# Side-chain replacements in a nanobody designed against carboxymethylenebutenolidase

The starting design is a nanobody (VHH) that finds no reliable position on its target, carboxymethylenebutenolidase. All structures and outcomes here are computed predictions, not measurements.

Target: MNITKLTASDGFEFESYLVKPASKPRGAIVVLQEIFGVNSHIRSICKRLVENGYVVIAPAIFDRIQPGFESGYTSEEVARAKSLMQSFKIDTALLDLDAAREHVASSGNVGLVGFCLGGSLSWLAATRLNGFSCASSFYGGMVQQFAAEVARCPVQFHYGVDDASIPAENYEEVQKQNPEAEFYLYENAGHGFNCDQRESYAAKPASIAWTRTLAFLQTNLSKP

Starting nanobody: QVQLVESGGGLVQAGGSLRLSCAASGSIDGIATMGWYRQAPGKERELVAAINLIFFPTYYADSVKGRFTISRDNAKNTVYLQMNSLKPEDTAVYYCAAKDLDRRLDYWGQGTQVTVSS

Predicted complex (target, then binder):
Amino acid sequence: MNITKLTASDGFEFESYLVKPASKPRGAIVVLQEIFGVNSHIRSICKRLVENGYVVIAPAIFDRIQPGFESGYTSEEVARAKSLMQSFKIDTALLDLDAAREHVASSGNVGLVGFCLGGSLSWLAATRLNGFSCASSFYGGMVQQFAAEVARCPVQFHYGVDDASIPAENYEEVQKQNPEAEFYLYENAGHGFNCDQRESYAAKPASIAWTRTLAFLQTNLSKP
Amino acid sequence: QVQLVESGGGLVQAGGSLRLSCAASGSIDGIATMGWYRQAPGKERELVAAINLIFFPTYYADSVKGRFTISRDNAKNTVYLQMNSLKPEDTAVYYCAAKDLDRRLDYWGQGTQVTVSS
């Protein structure tokens, strides 16, 4: 397992999953976890991105709560992940993901790809931090709450029409306040539709969203 | 299986207040969102307010912003809708709804009538 230790700007030490391409990188990507830690799904996303020529890092943003936490998707595991969210803090997660950005910045322009919790953090990183060239946000449940913030880089949103945790009025407000962002809705897709290790997986929406994500990253990470 | 029991509806004069309660029981560990929908006679059911039980965000329909507040009591697995400055157009059956993380099962209460007299 490709684990590296990082130190956030407040002195907190945490682990990250780091994978590098065999060839010269096309840039770097910070991958942001769901509530389940940097688990097998997040690591598989990182491996797919490295196959596209990027240096990829996934900060373990739950290390501040429970070091080394990772989880599957049984009801008991979901309940445990939900309980950890009671201690989650956006501000410290942003410090951790910024340390991850700095760690990979020598590899070129740095983009974000995030899912669920990480989808919300991808938006907040784009509105609050410098140094990211783009952010692709999947089904971020908190984005509506912060939709009036102004992105500092191009942003792409992916939402499932059937997402029980993100009602239509929520993602419609995100689109309304951010008309210049790329915005995609997927029929027959719920929360976590991109996770091929869960019952929520929707293969066709996931394939289309992935193609759109790769094109978005290529466009925005190749700029001087 | 999740059961939702609403209470707190009734008749109130315009400008008054009501507080609705929705108690959840059963297999609630997978529930990600709870909320309130309403349906007036002859109209479609509309989302009024929702609360995400994982991340905090609340949602409010434009027609109720500033007047209604959704909240939760995790110890009792109960969600509340505080309805202030009620108007006759708020008259409807109010339904509690719960949605799981995977979006496969939606759960609904039986509904509670709210009637706002002019």

Each candidate is built on and compared with the incumbent, the best design so far. Numbering runs sequentially along each chain, without an antibody scheme, and residues belong to the nanobody unless marked as the target's.

## 1. P57T

P57T, in CDR2, scores far above the starting design and becomes the incumbent. The nanobody now takes a defined position, with T57 against target M142 and Q145. Removing proline may free the backbone, while threonine plausibly suits this partly polar patch.

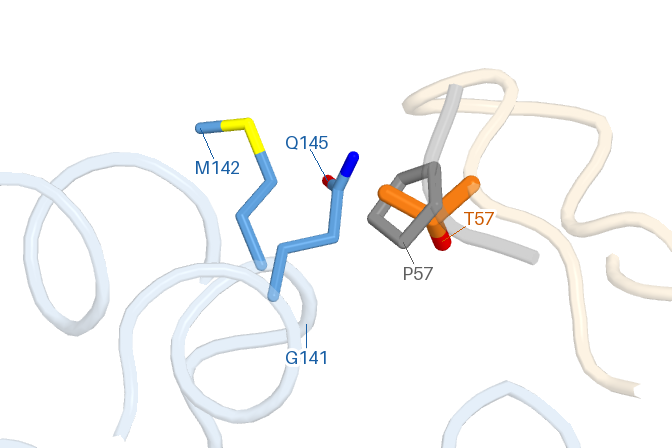
P57T beside target G141, M142 and Q145, with the old side chain gray, the new one orange and target residues blue. The close-ups each come from a single predicted structure, whose polar contacts are dashed; a bond that most other predictions lack is treated as absent in the text.

## 2. L101T

L101T, in CDR3, scores below the incumbent and is dropped. Leucine rests against target H191, whereas threonine only grazes target A164 and H191. F55 gains contact with target I35, but D29 leaves target S75. The shorter side chain probably underfills the site.

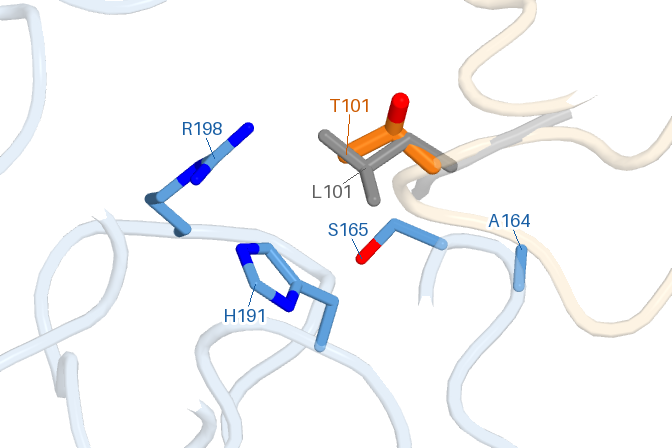
L101T with target A164, S165, H191 and R198.

## 3. Y59T

The CDR2 replacement Y59T scores above the incumbent and is kept. Tyrosine meets only target E169; threonine contacts target P167, E169 and N170, hydrogen-bonding to the last. Framework L47 also reaches target E169, although D29 loses target S75. A smaller residue may let the surfaces approach more closely.

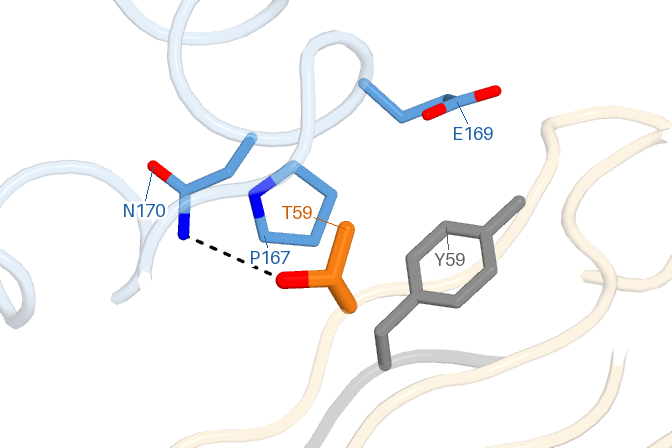
Y59T with target P167, E169 and N170.

## 4. G30S/D100Y/D102L

G30S/D100Y/D102L scores above the incumbent, and all three replacements carry forward. In CDR1, glycine's faint contact with target K82 gives way to serine packing against target V78. In CDR3, position 100 skims target A164 both before and after. Position 102 trades a salt bridge to target R198 for packing against target F36, Y73, V78 and R198.

Elsewhere, I54 gains target M85, while A32 loses target S165 and T33 its hydrogen bond to the target A164 backbone. Leucine seems well matched to its largely hydrophobic surroundings, but no replacement can be credited alone.

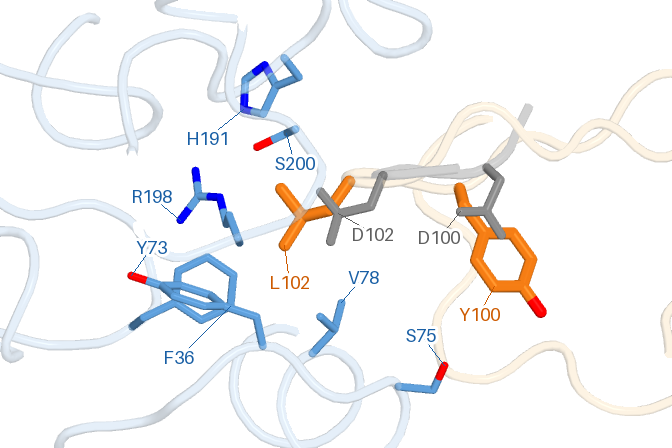
D102L and D100Y with target F36, Y73, S75, V78, H191, R198 and S200.

## 5. F56G

F56G scores about level with the incumbent and is not adopted. Neither residue at this CDR2 position keeps a contact with the target, suggesting that the ring is dispensable. T59 gains a hydrogen bond to target Q144, while T57 loses target M142.

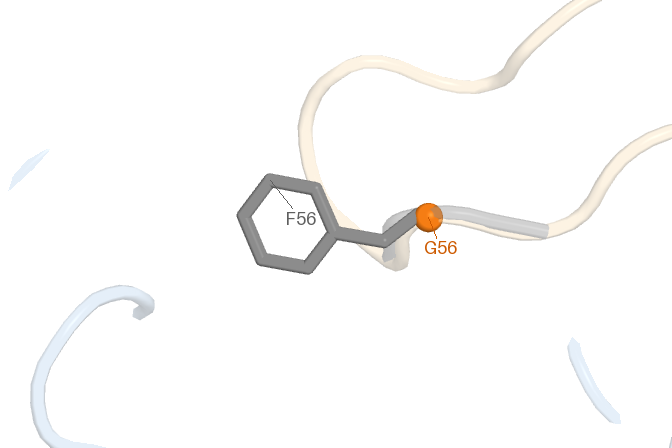
F56G, with no target residue near enough to draw.

## 6. R103K

With R103K in CDR3, the score is essentially unchanged, and the incumbent stays. Arginine has no lasting partner, whereas lysine hydrogen-bonds to target S75. That bond alone evidently adds little.

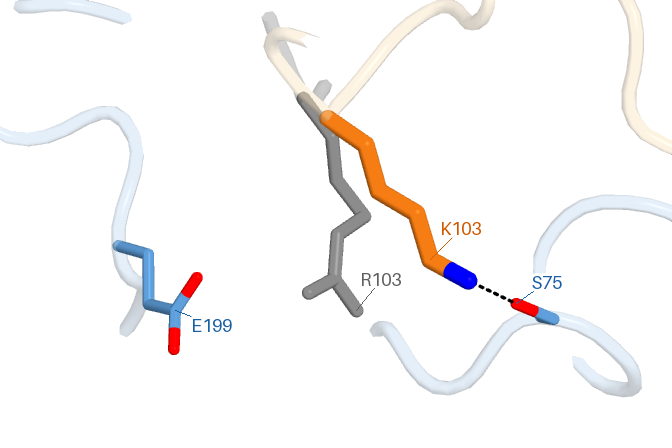
R103K with target S75 and E199.

## 7. T59Y/R104N

T59Y/R104N scores far below the incumbent. Tyrosine keeps target P167 and E169 but loses target N170, and L47 parts from target E169. In CDR3, neutral asparagine gives up arginine's packing and salt bridge with target D162. Both replacements probably contribute, since candidate 3 already favors threonine at 59.

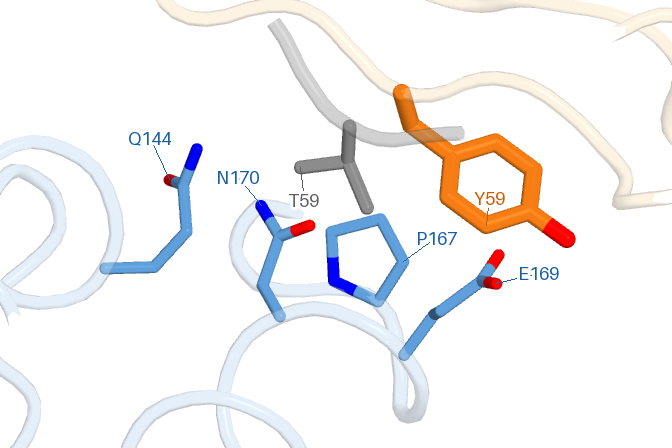
T59Y with target Q144, P167, E169 and N170.

## 8. T59Y/R104K

T59Y/R104K scores below the incumbent. The same packing contacts disappear, although Y59 now hydrogen-bonds to target E169. Lysine retains the positive charge yet does not engage target D162, suggesting that arginine's reach or forked tip matters. The retained charge or the new hydrogen bond may explain the milder drop than in candidate 7.

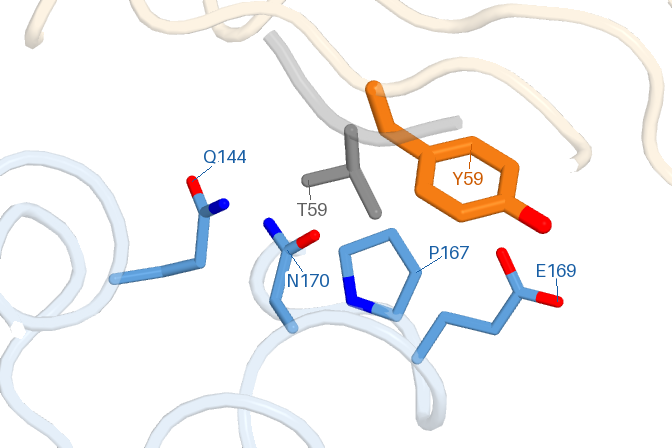
T59Y beside target Q144, P167, E169 and N170.

## 9. I54L/T57S/K99E

With I54L/T57S/K99E, the design scores far below the incumbent and can no longer be placed reliably. In the incumbent, I54 lies against target I35, K82 and M85, T57 against target M142 and Q145, and K99 against target A164. Losing two beta-branched side chains could be responsible, as could the charge reversal; their effects cannot be separated.

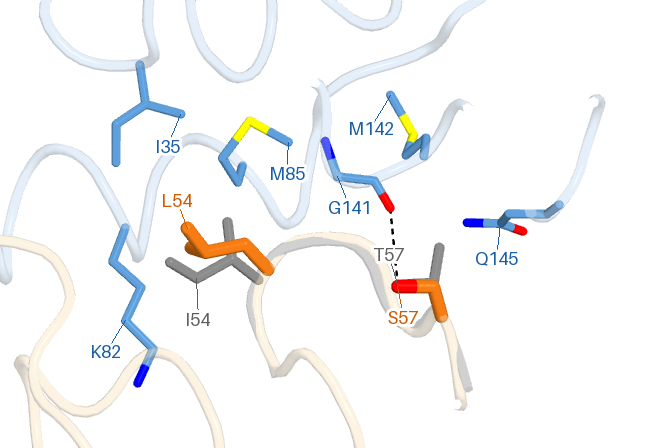
I54L and T57S with target I35, K82, M85, G141, M142 and Q145.

## 10. D29S/N52H/I54M

D29S/N52H/I54M scores far below the incumbent. Each position keeps its contacts: 29 its backbone hydrogen bond to target K82, 52 its light touch on target S165, and 54 its three packing partners. However, S30 loses target V78 and F55 loses target I35 and C116, while T57 gains a hydrogen bond to target Q145. Bulkier histidine or longer methionine may displace neighboring residues.

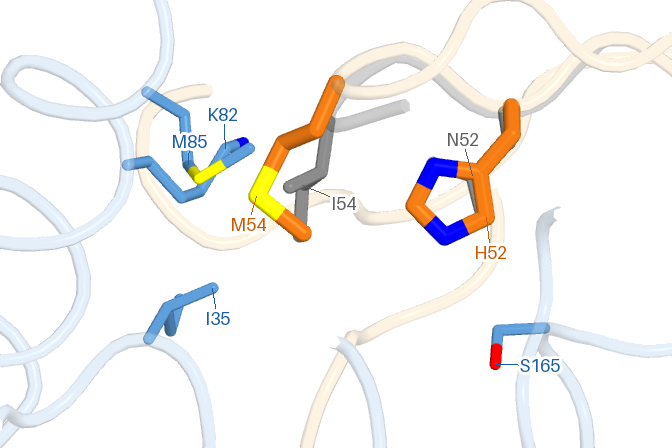
I54M and N52H with target I35, K82, M85 and S165.

## 11. N52S/R103K

N52S/R103K scores above the incumbent and takes its place. Serine gives up asparagine's marginal contact with target S165, K103 adds the hydrogen bond to target S75, and L101 gains target F36. Because R103K alone makes no clear difference, N52S appears decisive, by itself or together with lysine. A smaller residue at 52 may give the loops room to settle.

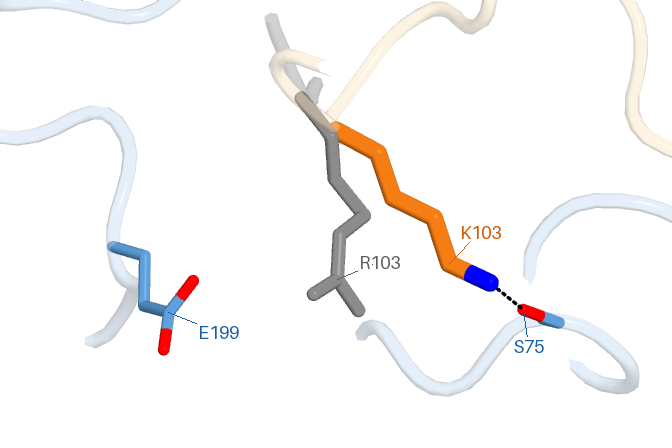
R103K beside target S75 and E199.

## 12. T57K/L102M

The pair T57K/L102M scores far below the incumbent. No dependable pose remains to compare with the packing of T57 at target M142 and Q145, or of L102 around target F36 and Y73. Long, charged lysine may not fit threonine's site, but methionine could share the blame.

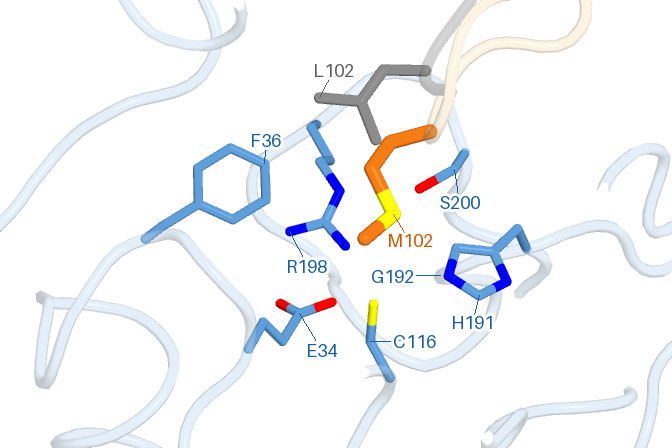
L102M with target E34, F36, C116, H191, G192, R198 and S200.

## 13. S30N/I31Y/K103E

S30N/I31Y/K103E scores far below the incumbent. N30 adds a hydrogen bond to the target S75 backbone but loses target V78, while Y31 keeps the backbone bond to target K82. E103 forfeits lysine's bond to target S75 and lies near target E199, where like charges probably repel.

I28 and T33 gain contacts, but I54 and F55 both lose target I35, and F55 also loses target C116. Either repulsion or this disturbed packing could account for the drop.

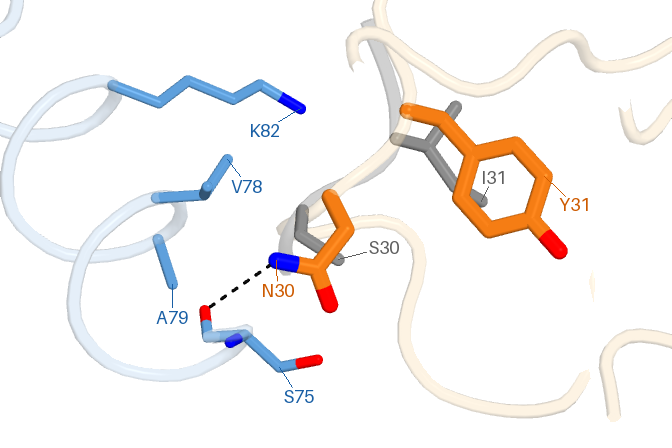
S30N and I31Y with target S75, V78, A79 and K82.

## 14. I31D

I31D, in CDR1, scores far below the incumbent. The nanobody shifts: positions 29 and 31 lose their backbone hydrogen bonds to target K82, and I54 leaves target K82 and M85. New bonds from T33 to target A164 and L53 to target K82 do not compensate. Since I31 contacts the target through its backbone, its hydrophobic side chain may serve to support the loop.

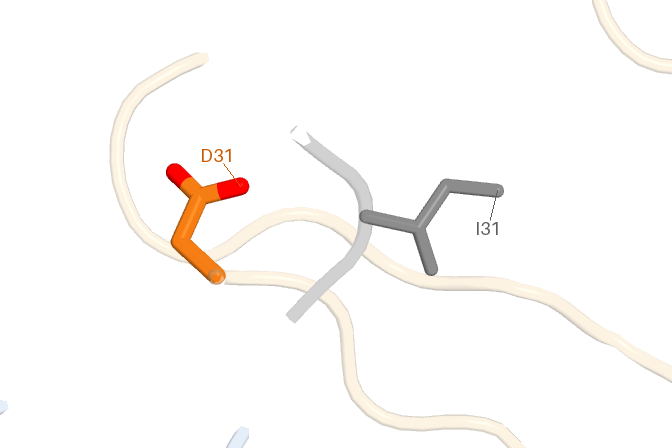
I31D, with the old binder laid onto the new pose and no target residue near enough to draw.

## The best design and what the target favors

Candidate 11 is the best overall. It carries G30S/N52S/P57T/Y59T/D100Y/D102L/R103K, scores far above the start and has a confidently predicted interface.

Final nanobody: QVQLVESGGGLVQAGGSLRLSCAASGSIDSIATMGWYRQAPGKERELVAAISLIFFTTTYADSVKGRFTISRDNAKNTVYLQMNSLKPEDTAVYYCAAKYLLKRLDYWGQGTQVTVSS

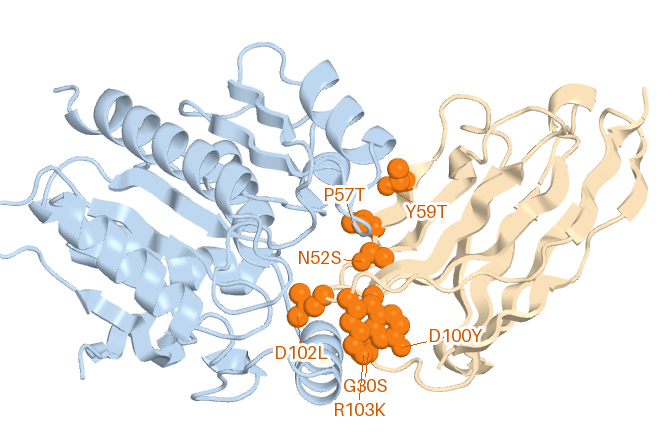
The final complex, with the target pale blue, the binder pale orange and side chains that differ from the start as orange spheres.

The predictions favor a hydrophobic center: I54 and F55 against target I35 and M85, with F55 extending to target C116, L117 and M142, and leucines at 101 and 102 covering target F36, Y73, V78 and H191. Around it, they favor compact threonines at 57 and 59, a small residue at 52, and a CDR1 backbone that bonds to target K82 from positions 29 and 31. Arginine appears preferable at 104, although its salt bridge is not among the final contacts.

They disfavor proline at 57, tyrosine at 59, threonine at 101 and aspartate at 31. Acidic residues at 99 or 103 and departures from I54 or T57 also look risky, though that evidence comes only from combined replacements.